Engineer: The target is an addiction module antidote protein of the HigA family from Aeromonas, with this sequence: MHNPPHPGELLGKKIGLKIAEAARRLGVSRVSLSRVVNCRASLTSELAYRLELAGCGMASSWLAMQNDYDLAVIRKGPQPAVKALHNEEEIK

The starting nanobody, numbered sequentially along its chain, is: QVQLQESGGGLVQPGGSLRLSCAASGSLLDASSLGWYRQPPGKQREWVATIYGPFFTHYADSVKGRFAISRDNAKNTVYLQMNDLKPEDTAVYYCNARNLAWSSWGQGTQVTVSS

In silico complex, binder last:
């Protein structure tokens, strides 16, 4: 998947309320919600579930978007030499 | 985990349309995301489209505005509507369903765009 969106991009479009009011309804700080909407913090499992309870998508879908984004970022960065976990003769 | 089978591929002229279907043997509600991928002749498999939940869609730049992914939970089926087809869209198209625990692939359906 090329350039998956940070879930904050979609969350900002889906909230439909000012950040302060949405944060109040979700039971999170305004700063915490704003950081997610501005793609500066991860959408956590806690926020994903509160969004589901608030009728805003499914928690599993929000978390899938976050996972795709995180993996895309990690794949672009450097990695150490990683050895296979199977075939112990090759791992040692 | 679900078993997937694609259908609806075929030969079509440039500018034509096709709708691909992907039928599942288990509930697609267990999947966190559903997607379409394609493998052009002699190339690596490439991502085409993803749907997260009921309506969060994301597309590769090469297909934006021409392709539409959708799902029908009652029929346990995912679709790819392909419009304004081009020769470069020629590929084997694969359906994917996944969640945090598993990822399942279909066997593929051939789409050929040729005059």
């Amino acid at each position: 998947m090329h350039n998956p969106p940070h879930p904050g991009e979609l969350l900002g479009k889906k909230i439909g309320l000012k950040i302060a009011e949405a944060a109040r309804r979700l039971g999170v700080s305004r700063v915490s919600l704003s950081r997610v909407v501005n793609c500066r913090a991860s959408l956590t499992s806690e926020l994903a579930y509160r969004l589901e309870l608030a009728g805003c998508g499914m928690a599993s879908s929000w978390l899938a978007m976050q996972n795709d984004y995180d993996l895309a970022v990690i794949r672009k960065g450097p990695q150490p030499a990683v050895k296979a976990l199977h075939n112990e003769e090759e791992i040692k | 985990q679900v078993q997937l089978q694609e259908s609806g591929g075929g030969l079509v002229q440039p500018g034509g349309s096709l709708r691909l279907s992907c039928a599942a043997s288990g509930s697609l509600l267990d999947a966190s995301s559903l997607g379409w991928y394609r493998q052009p002749p002699g190339k690596q498999r490439e991502w085409v489209a993803t749907i997260y939940g009921p309506f969060f869609t994301h597309y590769a730049d090469s297909v934006k505005g021409r392709f539409a992914i959708s799902r029908d939970n009652a029929k346990n089926t995912v679709y790819l509507q392909m419009n304004d087809l081009k020769p470069e869209d020629t590929a084997v198209y694969y359906c994917n369903a996944r969640n945090l625990a598993w990822s399942s692939w279909g066997q593929g359906t051939q789409v050929t765009v040729s005059s």

Analyst: All structures and binding changes here are computed from modelled interfaces, not measured.

Engineer: What happens with glycine in place of Phe56 and arginine in place of His58, both in the binder's CDR2?

Analyst: The pair is predicted to be deleterious, so the starting design remains the parent. Phe56 rests against the target's Leu10, Trp62 and Met65, while His58 touches target Pro5 and hydrogen-bonds to the backbone of Asn3. The mutant has no reliable docked arrangement, so its contacts are unknown, and neither substitution can be blamed alone.

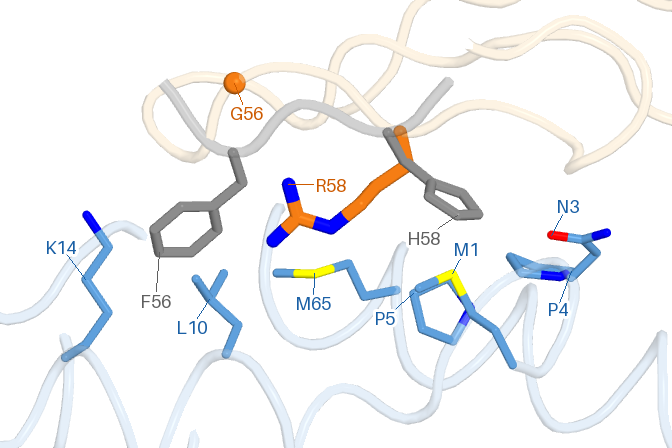
Gly56 and Arg58 near target Asn3, Pro5, Leu10 and Met65, with old side chains gray, new ones orange and target residues blue. Here and below, any dashes link polar atoms that lie close in one sampled model; only those that persist from model to model count as bonds in the text.

Engineer: And histidine in place of Arg98, in CDR3?

Analyst: That is predicted to be deleterious and is dropped. Arg98 forms a salt bridge with the target's Asp68. Histidine is shorter and mostly uncharged at neutral pH, so it probably cannot sustain that pairing, though the mutant's placement is too uncertain to confirm this.

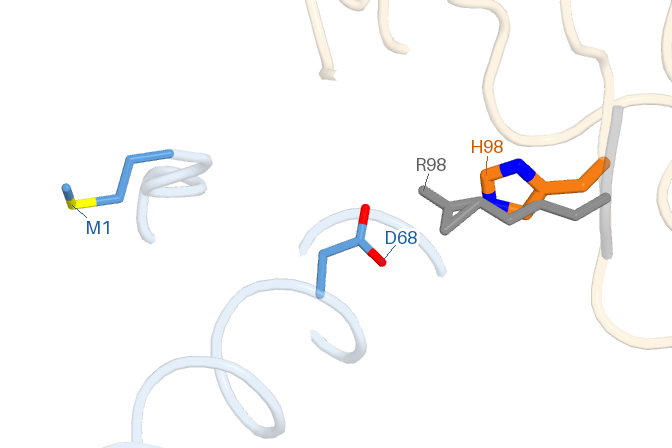
Histidine in place of Arg98, with target Met1 and Asp68.

Engineer: How about leucine in place of Ala31, in CDR1, with valine in place of His58?

Analyst: The prediction is beneficial, and this mutant becomes the parent. Ala31 has no stable contact, whereas leucine just grazes the target's Met58 and Ser61. Val58 gives up the hydrogen bond to target Asn3 but still sits against Pro5, a suitable partner for a small nonpolar side chain. The binder's Leu100 also gains contact with target Ser60. The credit could belong to either substitution or both.

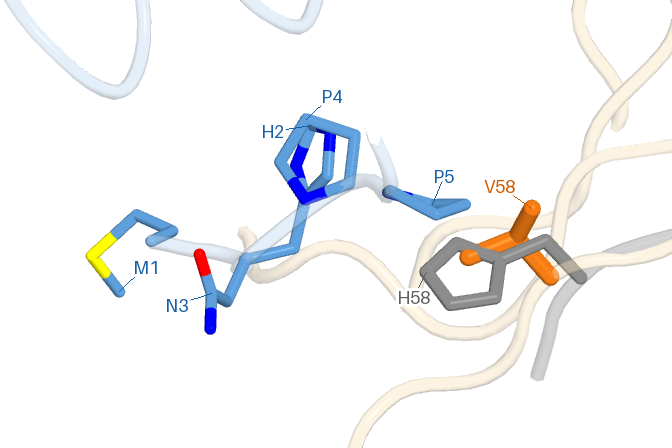
Valine in place of His58, beside the target's Met1 to Pro5.

Engineer: What about isoleucine in place of Asp30 and glutamine in place of Ser32, in CDR1, plus threonine in place of Gly53, in CDR2?

Analyst: Together they are predicted to be deleterious, so the parent stands. Ile30 loses aspartate's faint contact with the target's Met58 and Ser60. Gln32 lies against target Ala64, giving up serine's contact with Ser60 and backbone hydrogen bond to Ser61. Thr53 keeps glycine's backbone bond to Ser61. The binder shifts, with its framework Trp47 gaining target Asn3 and Pro4, its Pro54 gaining Met58, and its Leu100 leaving Ser60. Larger residues at 32 and 53 may push it out of position.

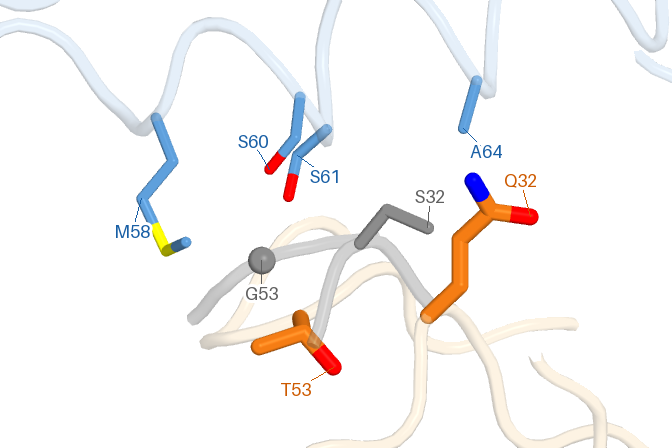
Glutamine in place of Ser32 and threonine in place of Gly53, with target Met58, Ser60, Ser61 and Ala64.

Engineer: Suppose we have proline in place of Ser32, leucine in place of Gly53 and tryptophan in place of Phe56.

Analyst: This mutant is predicted to be deleterious and is set aside. Trp56 spreads over the target's Leu10, Gly57, Ser61, Trp62 and Met65, where the parent's phenylalanine covers Pro5, Leu10 and Met65. Leu53 adds target Met58 and keeps the backbone bond to Ser61. Pro32 touches target Ser60 and Ala64 but loses its bond to Ser61, consistent with proline's lack of a backbone NH. The binder moves again and its Leu100 leaves Ser60, so the extra packing may come at the expense of overall fit.

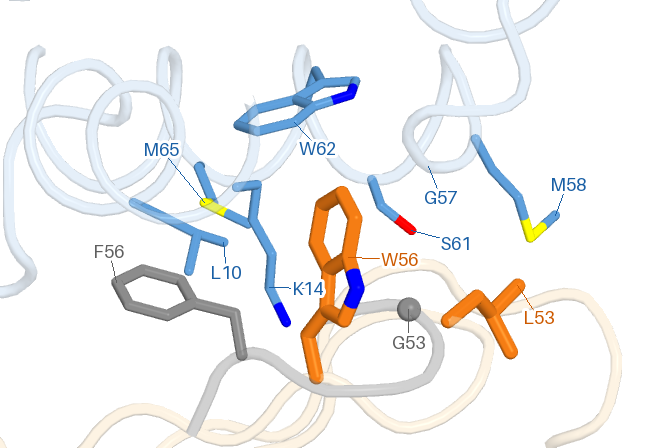
Tryptophan in place of Phe56 and leucine in place of Gly53, with target Leu10, Met58, Ser61, Trp62 and Met65.

Engineer: What does serine in place of Tyr52, in CDR2, do?

Analyst: It is predicted to be strongly deleterious and is not kept. Tyr52 lies against the target's Ala64, Met65 and Asp68 and hydrogen-bonds to that aspartate. No dependable complex emerges for the mutant. Serine retains a hydroxyl, but it probably lacks both the reach to Asp68 and the surface to cover this helix.

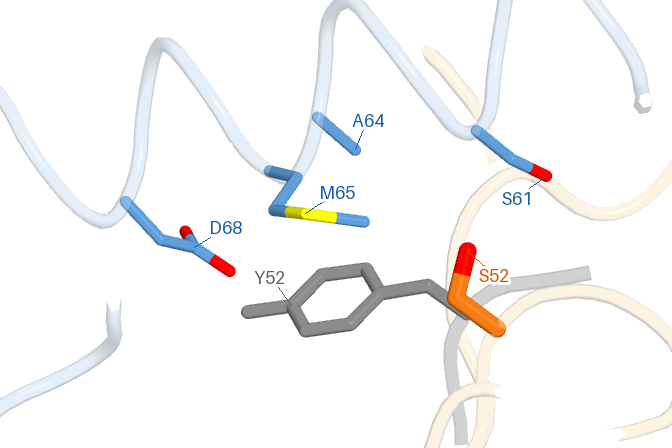
Serine in place of Tyr52, overlaid on the parent's pose, with target Ser61, Ala64, Met65 and Asp68.

Engineer: And phenylalanine in place of Leu100, in CDR3?

Analyst: The predicted effect is deleterious, so leucine stays. Leu100 rests on the target's Ser60, while phenylalanine finds no lasting contact. The binder's Phe56 also loses target Leu10. A rigid, flat ring may fit this spot less well than an aliphatic chain.

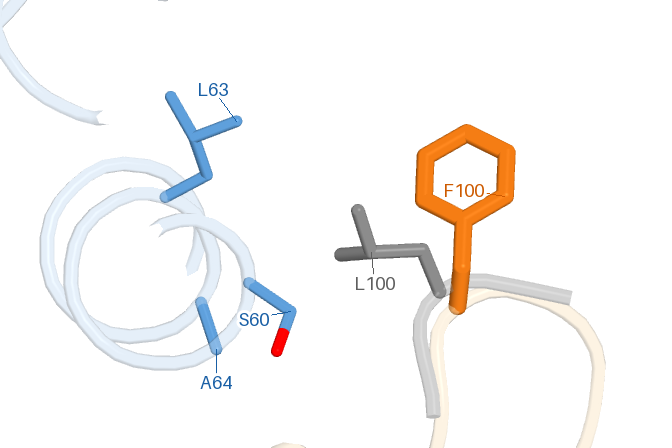
Phenylalanine in place of Leu100, with target Ser60, Leu63 and Ala64.

Engineer: How does lysine in place of Phe55, in CDR2, fare?

Analyst: It comes out deleterious in the prediction, and the parent is retained. Phe55 leans on the target's Lys14, but the new lysine holds no contact, plausibly because the two positive charges repel. The binder shifts: its Tyr52 gains target Ser61, but Ser32 loses both Ser60 and Ser61, and Leu100 loses Ser60.

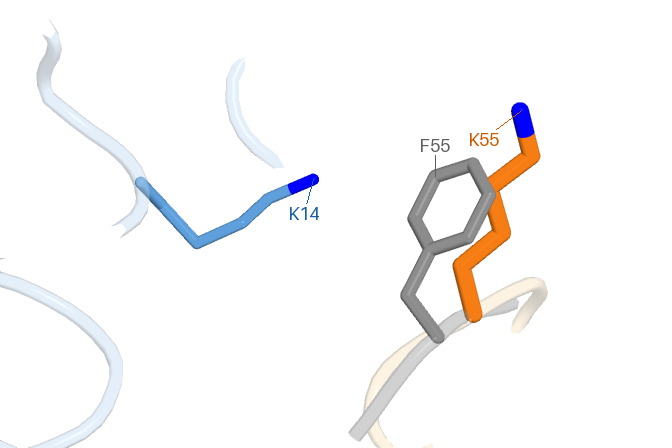
Lysine in place of Phe55, with target Lys14.

Engineer: Take isoleucine in place of Phe55, glycine in place of Phe56 and, in CDR3, threonine in place of Asn99.

Analyst: This combination is predicted to be beneficial and becomes the new parent. Where Phe55 meets the target's Lys14, Ile55 nestles against Leu10, Ser61 and Trp62. Gly56 only brushes target Leu10, giving up the ring's contacts with Pro5 and Met65. Position 99 has no consistent contact before or after. The binder's Pro54 gains a backbone hydrogen bond to target Lys14 and its Trp47 gains Asn3 and Pro4, while Gly53 loses its bond to Ser61.

Engineer: How does that square with the earlier mutant carrying Gly56?

Analyst: Its companions differ. Here glycine may free the loop so that Ile55 can take over the hydrophobic patch around target Leu10, though no mutant separates these three substitutions.

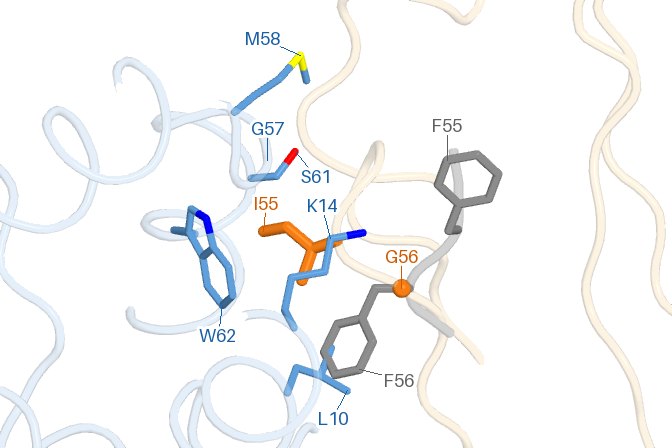
Isoleucine in place of Phe55 and glycine in place of Phe56, with the old binder overlaid on the new pose beside target Leu10, Lys14, Ser61 and Trp62.

Engineer: What of aspartate in place of Ser32 with leucine in place of Ile55?

Analyst: They are predicted to be deleterious and are not carried forward. Asp32 touches the target's Ser60 and Ser61 and hydrogen-bonds to Ser60, but loses serine's backbone bond to Ser61. Leu55 keeps target Ser61 and Trp62 and adds a backbone bond to Lys14, yet no longer reaches Leu10. Either loss could outweigh the new bonds.

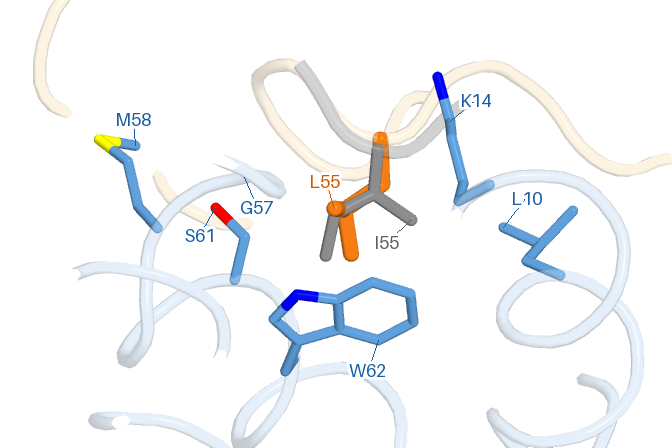
Leucine in place of Ile55, with target Leu10, Lys14, Ser61 and Trp62.

Engineer: And serine in place of Tyr52 together with aspartate in place of Pro54, in CDR2?

Analyst: A large deleterious effect is predicted, leaving the parent unchanged. Ser52 retains only the target's Met65, losing Ala64 and Asp68. Asp54 preserves proline's backbone bond to target Lys14 and its contact with Gly57, and trades packing on Met58 for a hydrogen bond to that residue's backbone. Since Ser52 alone is strongly deleterious in an earlier parent, it is the likelier cause.

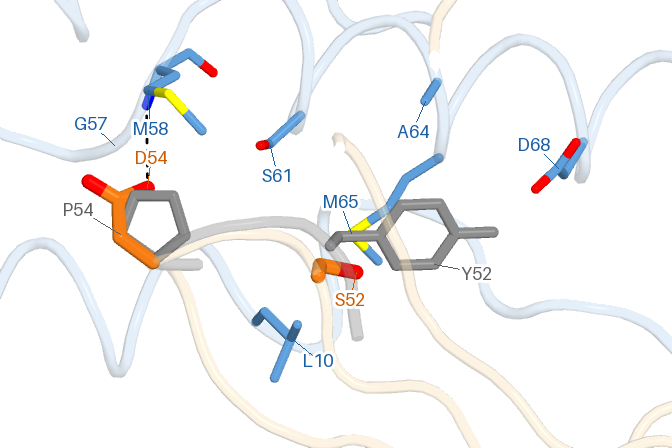
Aspartate in place of Pro54 and serine in place of Tyr52, with target Gly57, Met58, Ala64, Met65 and Asp68.

Engineer: What about arginine in place of Tyr52?

Analyst: That is predicted to be strongly deleterious, so tyrosine stays. Arginine could in principle pair with the target's Asp68, but the mutant cannot be placed with confidence. A flexible, charged chain is presumably a poor replacement for a ring lying on target Ala64 and Met65.

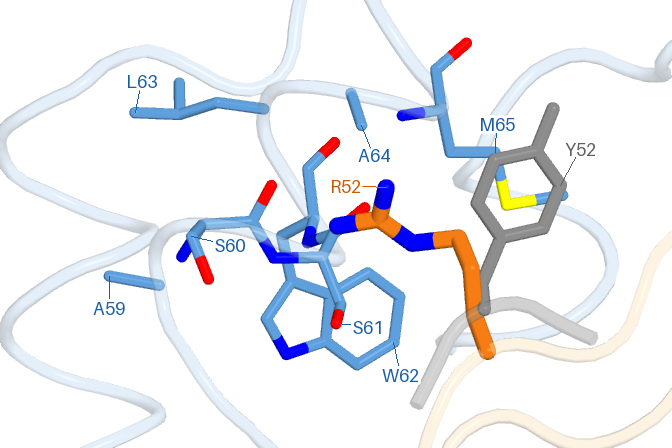
Arginine in place of Tyr52, overlaid on the parent's pose, with the target's Ala59 to Met65.

Engineer: Consider phenylalanine in place of Tyr52 and lysine in place of Leu100.

Analyst: The prediction is strongly deleterious, and the mutant is discarded. Phe52 still covers the target's Ala64 and Met65 but, lacking a hydroxyl, loses the hydrogen bond to Asp68. Lys100 loses leucine's contact with target Ser60, and the binder's Ile55 picks up Met65. This suggests that tyrosine's hydroxyl matters, although the lysine may share the blame.

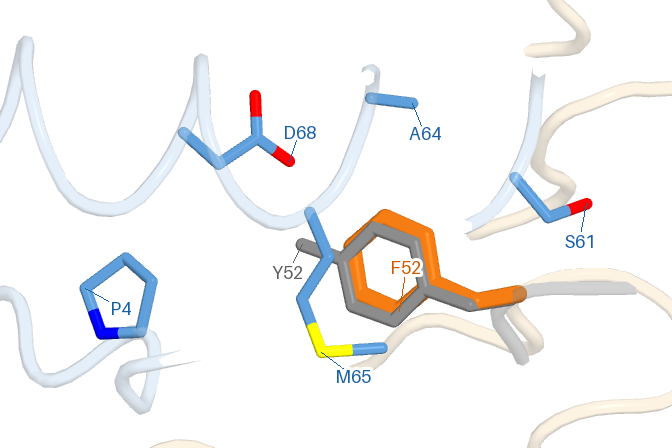
Phenylalanine in place of Tyr52, with target Ala64, Met65 and Asp68.

Engineer: What happens with arginine in place of Tyr52, proline in place of Arg98 and phenylalanine in place of Leu100?

Analyst: These are predicted to be strongly deleterious, and none is kept. They replace both residues that bond to the target's Asp68, along with the leucine on Ser60, and no trustworthy arrangement is found. Arg52 and Phe100 are each unfavorable alone, so the effect of Pro98 cannot be read out.

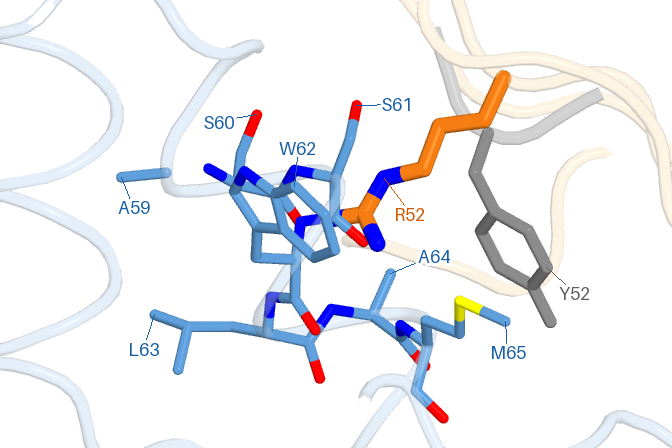
Arginine in place of Tyr52, with this mutant overlaid on the parent's pose beside the target's Ala59 to Met65.

Engineer: And asparagine in place of Gly53?

Analyst: It is predicted to be deleterious, so glycine remains. Gly53 only skims the target's Met58 and Ser61. Asn53 makes a backbone hydrogen bond to Ser61, and the binder's Ser32 gains a hydrogen bond to target Ser60, so the contacts do not explain the result. The loop may need glycine's backbone freedom.

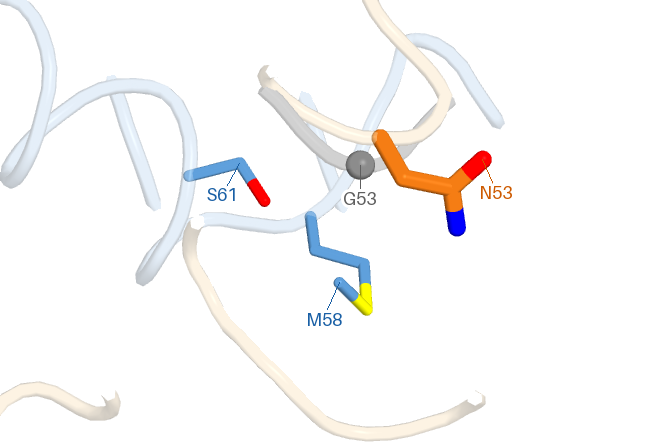
Asparagine in place of Gly53, with target Met58 and Ser61.

Engineer: How about methionine in place of Leu100?

Analyst: The predicted effect is neutral, and the parent keeps leucine. Methionine rests on the target's Ser60 as leucine does, suggesting that a flexible nonpolar chain of similar size serves equally well.

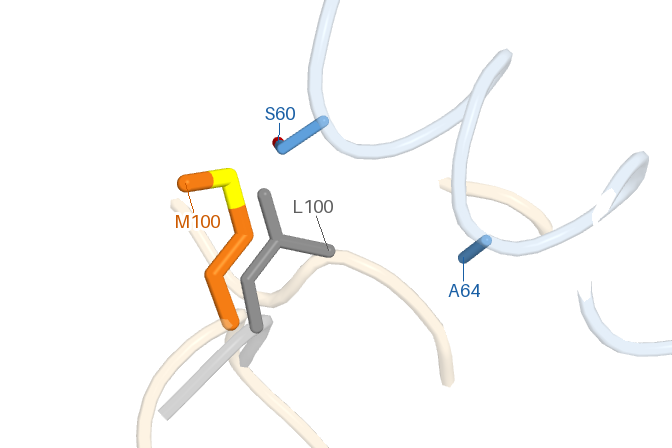
Methionine in place of Leu100, with target Ser60 and Ala64.

Engineer: What about tyrosine in place of Pro54, tryptophan in place of Ile55 and asparagine in place of Leu100?

Analyst: The set is predicted to be deleterious and is dropped. Tyr54 loses proline's backbone bond to the target's Lys14 and its contacts with Gly57 and Met58. Trp55 keeps target Leu10 and Trp62, exchanging Ser61 for Lys14 and Gly57, while Asn100 lets go of Ser60. The binder's Gly53 regains its bond to target Ser61, but that apparently does not offset the losses at 54 and 100.

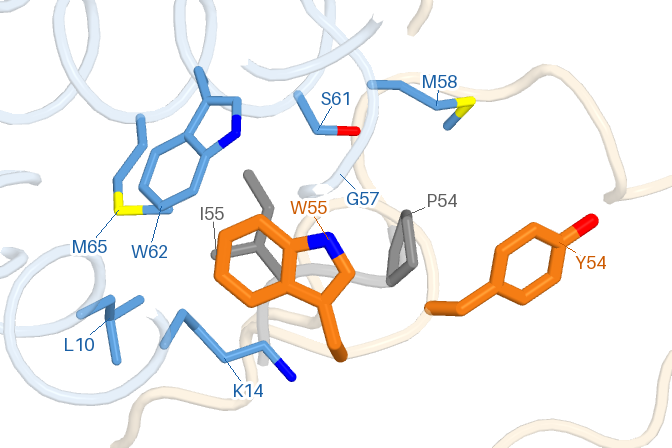
Tryptophan in place of Ile55 and tyrosine in place of Pro54, with target Leu10, Lys14, Gly57, Met58 and Trp62.

Engineer: And glutamate in place of Pro54?

Analyst: That is predicted to be beneficial, and it is carried forward. Glu54 keeps the backbone hydrogen bond to the target's Lys14 while giving up proline's contacts with Gly57 and Met58. The binder's Ser32 gains a hydrogen bond to target Ser60, and its Trp47 gains Met1. A negative charge near Lys14 may help, but no salt bridge appears, so that is only an inference.

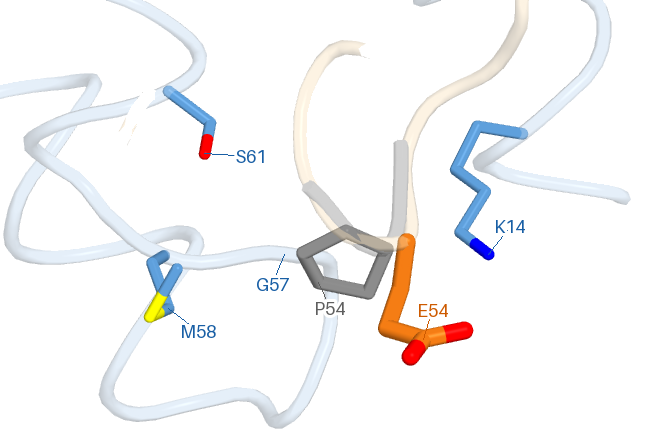
Glutamate in place of Pro54, with target Lys14, Gly57, Met58 and Ser61.

Engineer: Which design is best overall?

Analyst: That last mutant, which differs from the start by Leu31, Glu54, Ile55, Gly56, Val58 and Thr99. It has a confidently modelled interface and is predicted to bind far better than the starting design. Its sequence is: QVQLQESGGGLVQPGGSLRLSCAASGSLLDLSSLGWYRQPPGKQREWVATIYGEIGTVYADSVKGRFAISRDNAKNTVYLQMNDLKPEDTAVYYCNARTLAWSSWGQGTQVTVSS

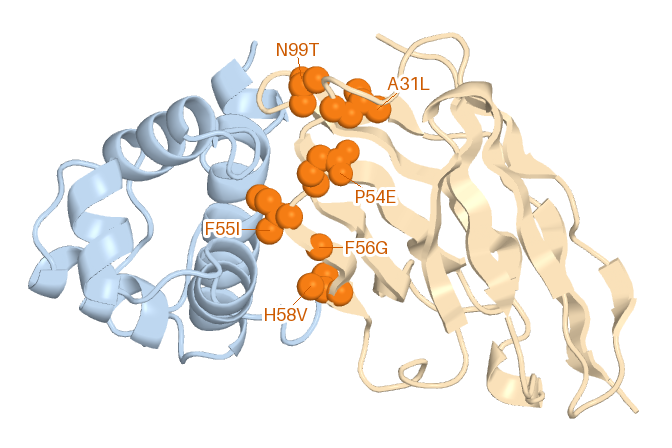
The final complex, with the target pale blue, the binder pale orange and side chains that differ from the start as orange spheres.

Engineer: So what does this target want from a binder?

Analyst: The predictions favor close engagement of the target helix running from Ser60 to Asp68. On the binder, Tyr52 matters most, with its ring on target Ala64 and Met65 and its hydroxyl at Asp68, which also takes a salt bridge from the binder's Arg98. A small serine at binder position 32 bonds to target Ser60 and Ser61. Position 100 suits leucine or methionine, with leucine covering target Ser60, Leu63 and Ala64.

In CDR2, the favored arrangement has glycines at 53 and 56, Glu54 making a backbone bond to target Lys14, and Ile55 against target Leu10, Ser61 and Trp62. The binder's Val58 and Trp47 add nonpolar contacts toward the target's N-terminus, at Pro5 and Leu10 and at Met1 and His2 respectively.

The predictions disfavor replacing the binder's Tyr52 or Arg98, adding a side chain at 53, and putting lysine at 55 or phenylalanine at 100. Mutants with larger residues at 32 or polar ones at 100 also fare worse, though only in combinations. Extra bulk and extra hydrogen bonds do not by themselves improve predicted binding.